# Mutating a minibinder against a putative pre-16S rRNA nuclease

The target was a putative pre-16S rRNA nuclease from Bacillota.

Target sequence: MRKMALDIGDVRIGVATSDPLGVIASGYKTLYRKEIENIYGEVLGICQKESVDTIVIGLPRNMDGTNGNRAEISLKFGEELKKLSGDKIKIVYMDERLTSVQAERILISSGVRRDDRKKVIDKVAATIILETYLNKIS

Starting minibinder: SKEEFVERLKKILFIYVKTGEADRDEFKEVLKEMMEIADEEKRKMIQKVYNKADYPEIYAVQLLQAVAIIEEMIAQ

Backbone model:
């Protein structure tokens, strides 16, 4: 069954999915919170449509490893999904310190200009989370 | 050297971001050379990136992961 990753933001949620064998991650969709009355139902509806058995949620922890407001929002989101899905979907949390913050730093030190950095990170944020998870379990 | 690997990967990443073109042969060569000097834990991580180096749809992610791995090796 496919795996999914979520990049939880205030305005939008990035969604990535894997192939049915869980080998390759790719971007799926961006969900805009203000356009969706039941955001949890929308996510779970995609899971049903695409036969997803696992949702990986990025935790944007503080640099010292503690949970900030953004990480707590992500945790609450995942716990609500877990509750609404029963035991049908596995919820996994991944530390995001390798994700957008580190990706930005690497792109800066590679000489990539700000406009190009934003495009790369916005495009791949959820995919990075999912690929990191797929590499961990393989 | 580890610093040389970082420079090679960042060059590939920069060109890929700017042009959309990836030097997959050079990328795979750097990964192989990194595995020769990595401890077992890092070697396994690099091998997983190497196994997916031919999938262009995740290439930016693979390059970012490779740089992150070698920078951890330098820090330790």
């Amino acid at each position: 069954m496919r795996k999914m990753a979520l990049d939880i933001g205030d305005v939008r949620i990035g969604v990535a999915t894997s192939d049915p064998l869980g080998v390759i991650a790719s971007g799926y969709k961006t969900l805009y919170r203000k356009e969706i009355e039941n955001i949890y139902g929308e996510v779970l509806g995609i899971c049903q449509k695409e036969s997803v058995d696992t949702i990986v949620i990025g935790l944007p922890r503080n640099m010292d490893g503690t949970n900030g407001n953004r990480a707590e929002i992500s945790l609450k989101f995942g716990e609500e999904l877990k509750k609404l899905s029963g035991d049908k979907i596995k919820i996994v949390y991944m530390d995001e310190r390798l994700t957008s913050v580190q990706a930005e730093r690497i792109l800066i030190s590679s000489g990539v200009r700000r406009d190009d950095r934003k495009k790369v990170i916005d495009k791949v944020a959820a995919t990075i989370i999912l690929e990191t998870y797929l590499n961990k379990i393989s | 050297s580890k610093e040389e690997f970082v420079e090679r990967l960042k060059k590939i990443l920069f060109i890929y971001v700017k042009t959309g073109e990836a030097d997959r042969d050079e990328f795979k060569e750097v990964l192989k050379e990194m595995m020769e000097i990595a401890d077992e834990e890092k070697r396994k991580m690099i091998q997983k990136v190497y196994n997916k180096a031919d999938y262009p749809e995740i290439y930016a992610v693979q390059l970012l992961q490779a740089v992150a791995i070698i920078e951890e090796m330098i820090a330790q």

All structures and binding effects described here were computed, and none was measured.

## The target's Ile24 strand and Gly111 loop

Once Tyr55Ile was introduced, the binder was predicted to be neither tighter nor weaker, and the starting design remained the running best. From its place in a binder loop, isoleucine lay against the target's Ile24 as tyrosine had, although the binder's Lys52 and Ile58 lost touch with that residue. Apparently a branched hydrocarbon could stand in for the ring.

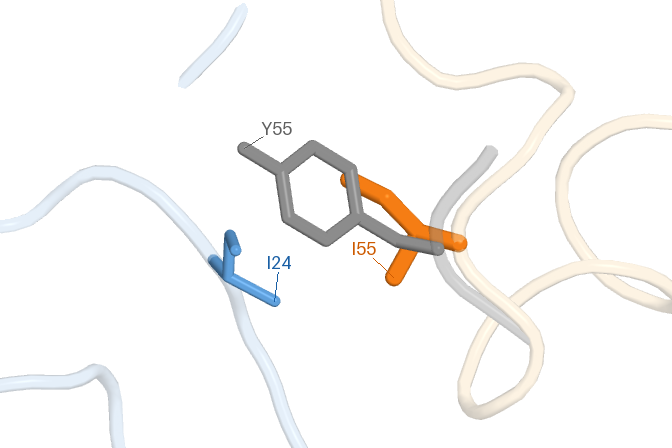
Tyr55Ile beside the target's Ile24, with the old side chain in gray, the new one in orange and target residues in blue. Here and below, any dashes link polar atoms that lie close in one sampled model; the text goes by what most predictions agree on, which may be fewer bonds.

The Phe14Thr variant's modelled grip on the target was about the same as before, so it was set aside. Phe14, on the binder's helix 1, had rested on the target's Gly111 and Val112. Threonine instead hydrogen-bonded to the backbone of target Ser110, which suggested that the ring was replaceable.

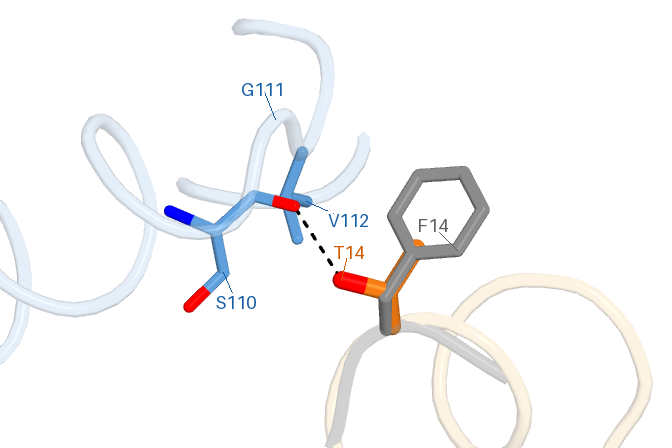
Phe14Thr with target residues Ser110, Gly111 and Val112.

## Around the target's Arg97 and Ile106

Given Met45Gln, binding was expected to improve, and this variant became the running best. Methionine, on helix 3, had made no lasting contact with the target, whereas glutamine just reached its Arg97. An amide can accept a hydrogen bond from arginine, which may have helped, though so faint a contact was thin evidence. The binder's Ile58 also met the target's Glu131 as Lys52 drew back, but the same shift had brought no gain with Phe14Thr.

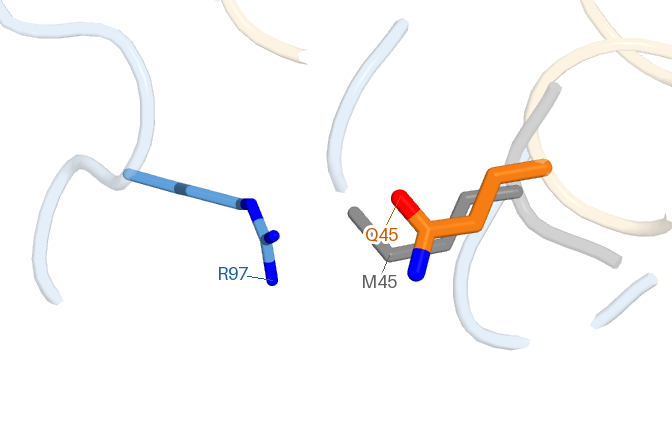
Met45Gln with the target's Arg97.

Glu72Trp was predicted to lower affinity and was discarded. The glutamate, on helix 4, had grazed the target's Arg97, while tryptophan found no consistent partner. Losing a negative charge near that arginine was a plausible cost, and a new salt bridge from binder Lys18 to target Asp116 evidently did not repay it.

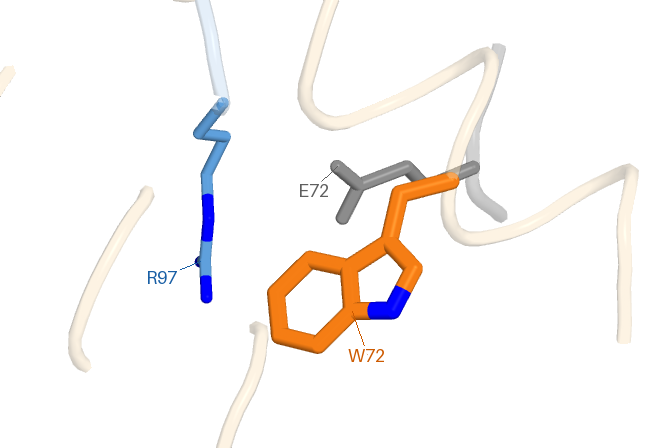
Glu72Trp with the target's Arg97.

Modelling Val67Ile suggested essentially unchanged binding, so valine stayed. Both side chains leaned from helix 4 onto the target's Ile106, and the extra carbon reached no new partner.

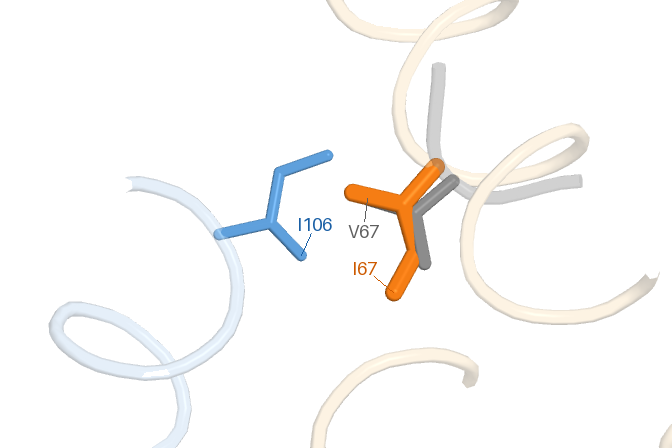
Val67Ile with the target's Ile106.

## The target's surface from Leu98 to Val112

With Leu13Tyr, the binder became far weaker in the prediction, and the mutation was dropped. Leu13, on helix 1, had nestled against the target's Leu107. The tyrosine variant could not be placed on the target reliably, so its contacts were unreadable, but a long ring with a polar tip may not have fitted that hydrophobic site.

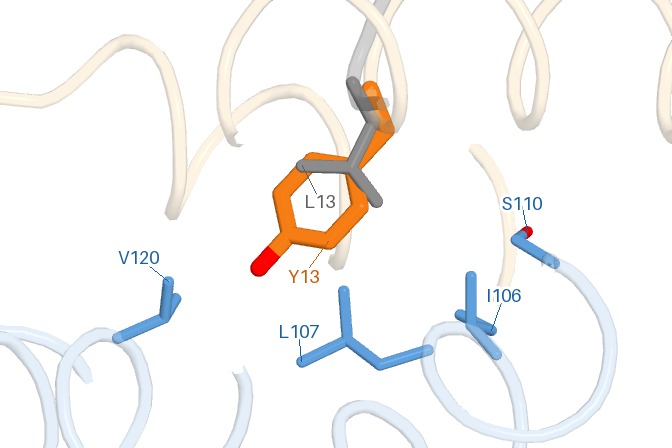
Leu13Tyr with target residues Ile106, Leu107, Ser110 and Val120.

The computed hold of Phe14His was no tighter or looser than that of the running best, which stood. Histidine exchanged the ring's contact with target Gly111 and Val112 for hydrogen bonds to the backbone of Ser110 and Gly111. As with threonine, exposed backbone at this helix end seemed to accommodate a polar partner.

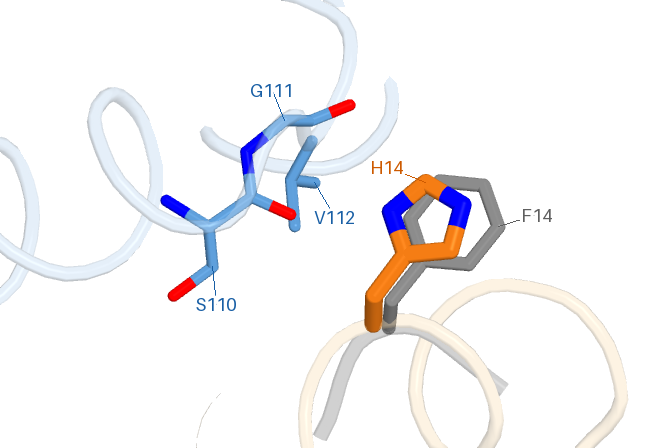
Phe14His with target residues Ser110, Gly111 and Val112.

For Gln65Phe, the expectation was improved binding, and Met45Gln/Gln65Phe became the running best. The glutamine, on helix 4, had only skimmed the target's Leu98, Glu131, Thr132 and Asn135. Phenylalanine settled against Leu98, Ile128 and Glu131, and the binder's Gln62 gained a hydrogen bond to Glu131. The ring probably covered hydrophobic surface that the amide had left poorly filled.

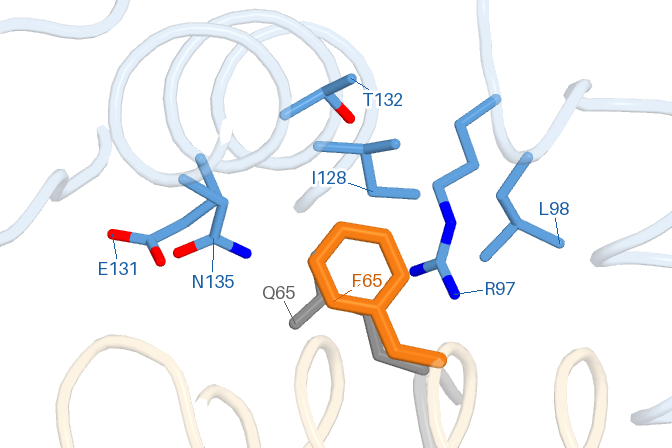
Gln65Phe with target residues Arg97, Leu98, Ile128, Glu131, Thr132 and Asn135.

Leu13Ser came out as strongly affinity-lowering in the calculations and was rejected. Serine lost leucine's contact with the target's Leu107 and formed nothing stable in its place. Since a larger and a smaller side chain had both fared badly, the site appeared to need leucine's size and nonpolar character together.

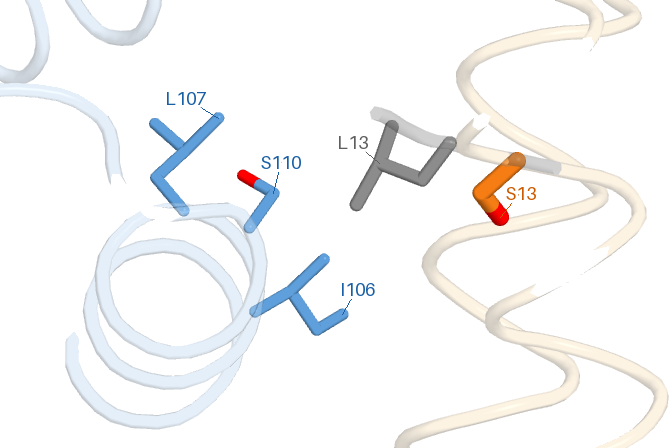
Leu13Ser with target residues Ile106, Leu107 and Ser110.

The prediction for Leu64Arg pointed to much poorer binding, so leucine was retained. From helix 4, it had sat among the target's Leu98, Ala103 and Ile106. No trustworthy arrangement of the complex emerged with arginine, presumably because a long, charged side chain was costly to bury among those nonpolar groups.

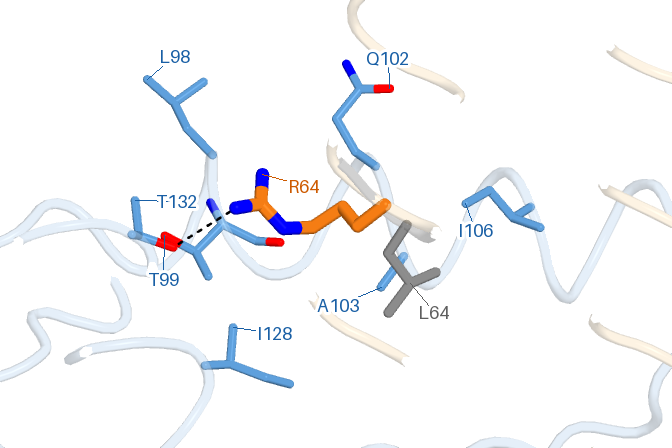
Leu64Arg with target residues Leu98, Thr99, Gln102, Ala103, Ile106, Ile128 and Thr132.

## The binder's helix 4 and the loop before it

Once Ile58Tyr was in place, the binder was modelled as weaker, and the running best was unchanged. The loop isoleucine had touched the target's Ile24, Ala25 and Glu131, of which tyrosine kept only Ile24. Nearby, binder Tyr55 came away from target Ile24 and binder Glu57 from target Ser26, as though the bulkier ring had unseated the loop.

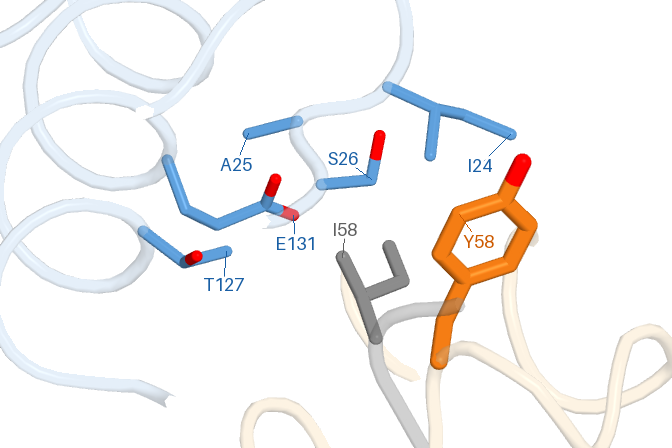
Ile58Tyr with target residues Ile24, Ala25, Ser26, Thr127 and Glu131.

The Ala68Pro variant's predicted grip was looser, and it went no further. Alanine had only brushed the target's Leu98, Gln102 and Ile106, and proline made fuller contact with Gln102 and Ile106. However, proline has no backbone NH to continue a helix's hydrogen bonding, so strain in helix 4 probably outweighed the closer fit.

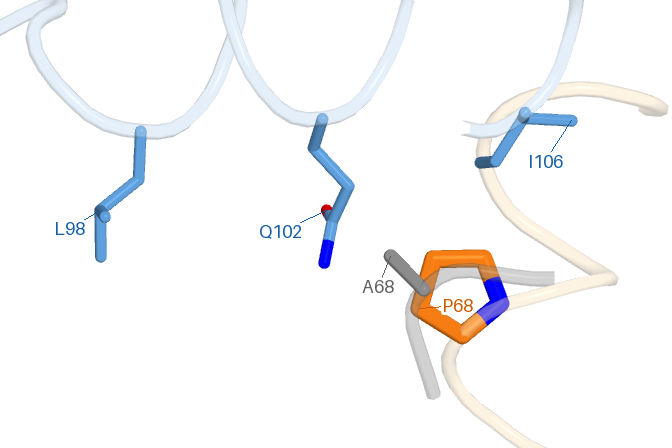
Ala68Pro with target residues Leu98, Gln102 and Ile106.

Given Tyr55Asn, diminished binding was expected, and tyrosine stayed. Asparagine scarcely reached the target's Ile24, and the binder's Ile58 lost both Ile24 and Glu131. Isoleucine had been tolerated at position 55 in the starting design, so the likely requirement was enough nonpolar surface to cover Ile24, aromatic or otherwise.

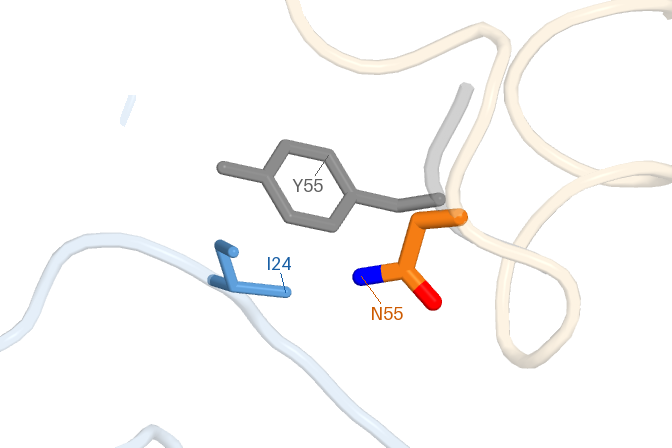
Tyr55Asn with the target's Ile24.

Gln62His was computed to reduce affinity and was not adopted. Histidine, on helix 4, still hydrogen-bonded to the target's Glu131, so its own contacts did not explain the loss. The stiffer side chain may have disturbed the adjoining binder loop, where Glu57 left target Ser26 and Ile58 left Glu131. The Ile58 contact came and went in many variants, however, which made it a weak clue.

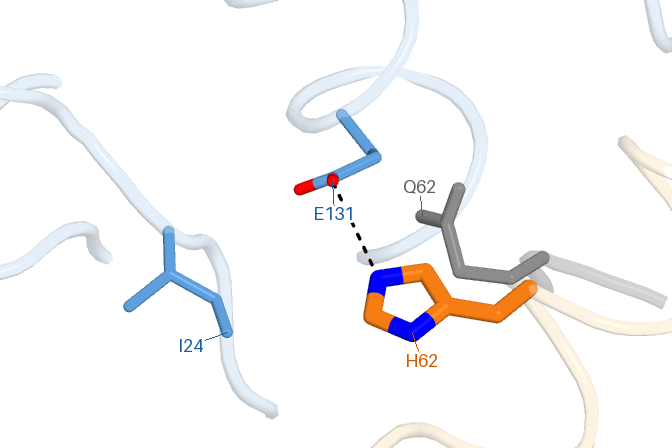
Gln62His with target residues Ile24 and Glu131.

## The nonpolar faces of the binder's helices 1 and 4

Modelling Val17Phe indicated poorer binding, so the running best stood. On helix 1, phenylalanine kept valine's contacts with the target's Val112 and Val120 and added Leu107. Yet binder Phe14 lost target Val112, and binder Leu64 lost target Ala103. The ring seemed to have gained its reach by crowding its neighbours.

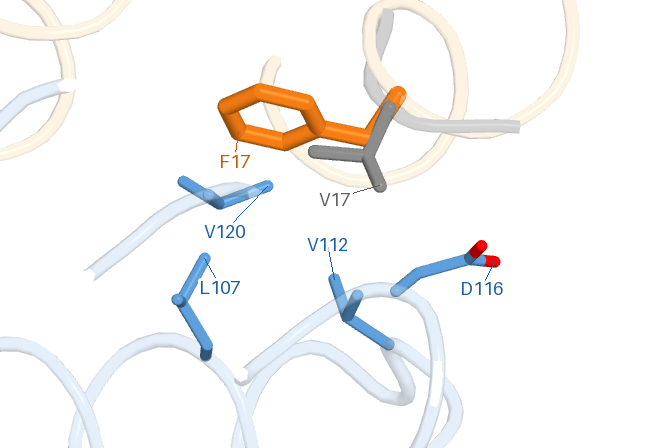
Val17Phe with target residues Leu107, Val112, Asp116 and Val120.

With Val67Ala, the binder was predicted to be weaker, and valine was again kept. Alanine still met the target's Ile106, but a lone methyl presumably covered less of it. The hydrogen bond from binder Gln62 to target Glu131 also disappeared. Together with the neutral isoleucine result, this suggested that valine supplied sufficient bulk and alanine too little.

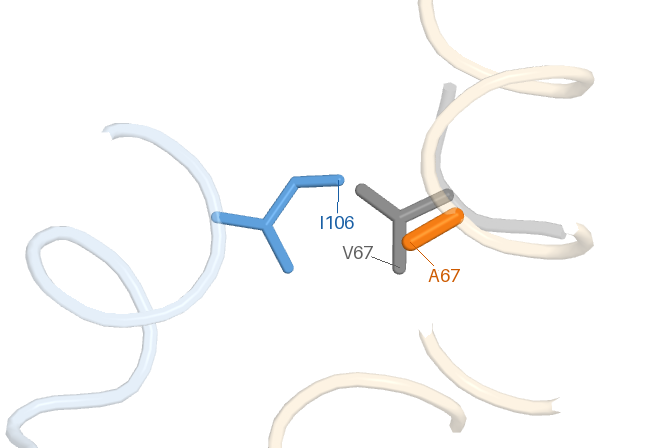
Val67Ala with the target's Ile106.

The Phe65Leu variant had a looser computed grip and was passed over. Leucine kept the target's Leu98 but gave up Ile128 and Glu131. Hydrophobicity alone therefore seemed insufficient: phenylalanine had outdone both leucine and glutamine, probably because its broad ring spanned the gap between the target's Leu98 loop and Ile128 helix.

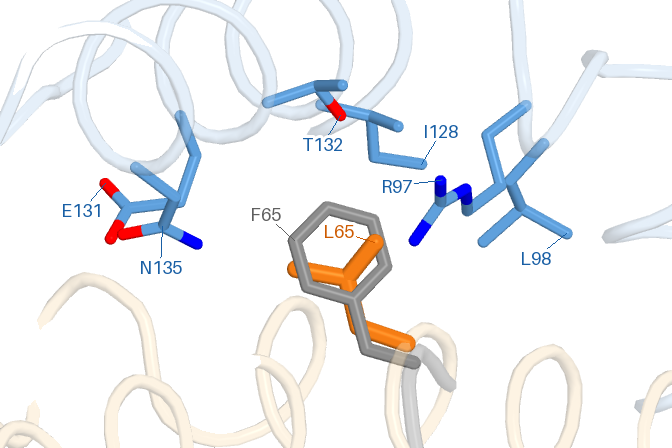
Phe65Leu with target residues Arg97, Leu98, Ile128, Glu131, Thr132 and Asn135.

For Phe14Ala, the model expected binding to be little altered, and phenylalanine remained. Alanine touched the target's Ser110 in place of Gly111 and Val112. Since it offered neither a ring nor a side-chain hydrogen bond, the simplest reading of the threonine, histidine and alanine variants was that this side chain contributed little.

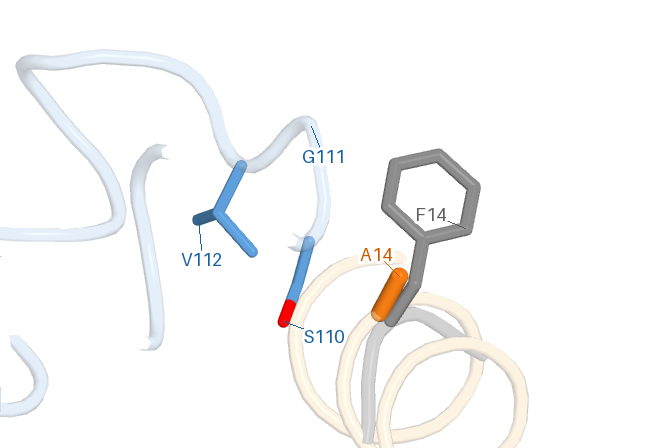
Phe14Ala with target residues Ser110, Gly111 and Val112.

## The interface as a whole

The best design overall was Met45Gln/Gln65Phe, which was predicted to bind far better than the starting design. Its interface was modelled with confidence, and in that model the binder's Gln45 hydrogen-bonded to the target's Arg97.

Final sequence: SKEEFVERLKKILFIYVKTGEADRDEFKEVLKEMMEIADEEKRKQIQKVYNKADYPEIYAVQLLFAVAIIEEMIAQ

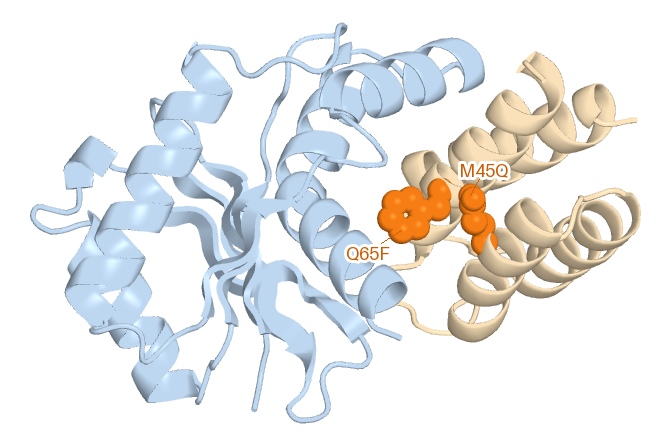
The whole final complex, with the target in pale blue, the binder in pale orange and the side chains that differ from the start as orange spheres.

The predictions favored a closely fitted hydrophobic centre. The binder's Leu13, against target Leu107, and Leu64, against target Leu98, Ala103 and Ile106, suffered the largest losses when replaced. Binder position 65 did best with an aromatic ring spanning target Leu98 and Ile128. Compact branched side chains suited the surrounding binder positions: valine at 17, valine or isoleucine at 67, and isoleucine at 58. Position 55 needed a sizeable nonpolar group, tyrosine or isoleucine, over the target's Ile24.

Around that centre, the predictions favored binder Gln45 and Glu72 near the target's Arg97, and Gln62 against its Glu131, while position 14 accepted every replacement tried. Other modelled contacts went untested, including binder Val61 against target Val124 and Ile128, and the salt bridges from binder Lys18, Lys52 and Glu71 to target Asp116, Glu131 and Arg105, respectively.

The changes to avoid, according to the predictions, were polar or charged groups at binder positions 13 and 64, large rings at 17, 58 and 72, smaller side chains at 65 and 67, a short polar one at 55, histidine at 62, and proline at 68 within helix 4.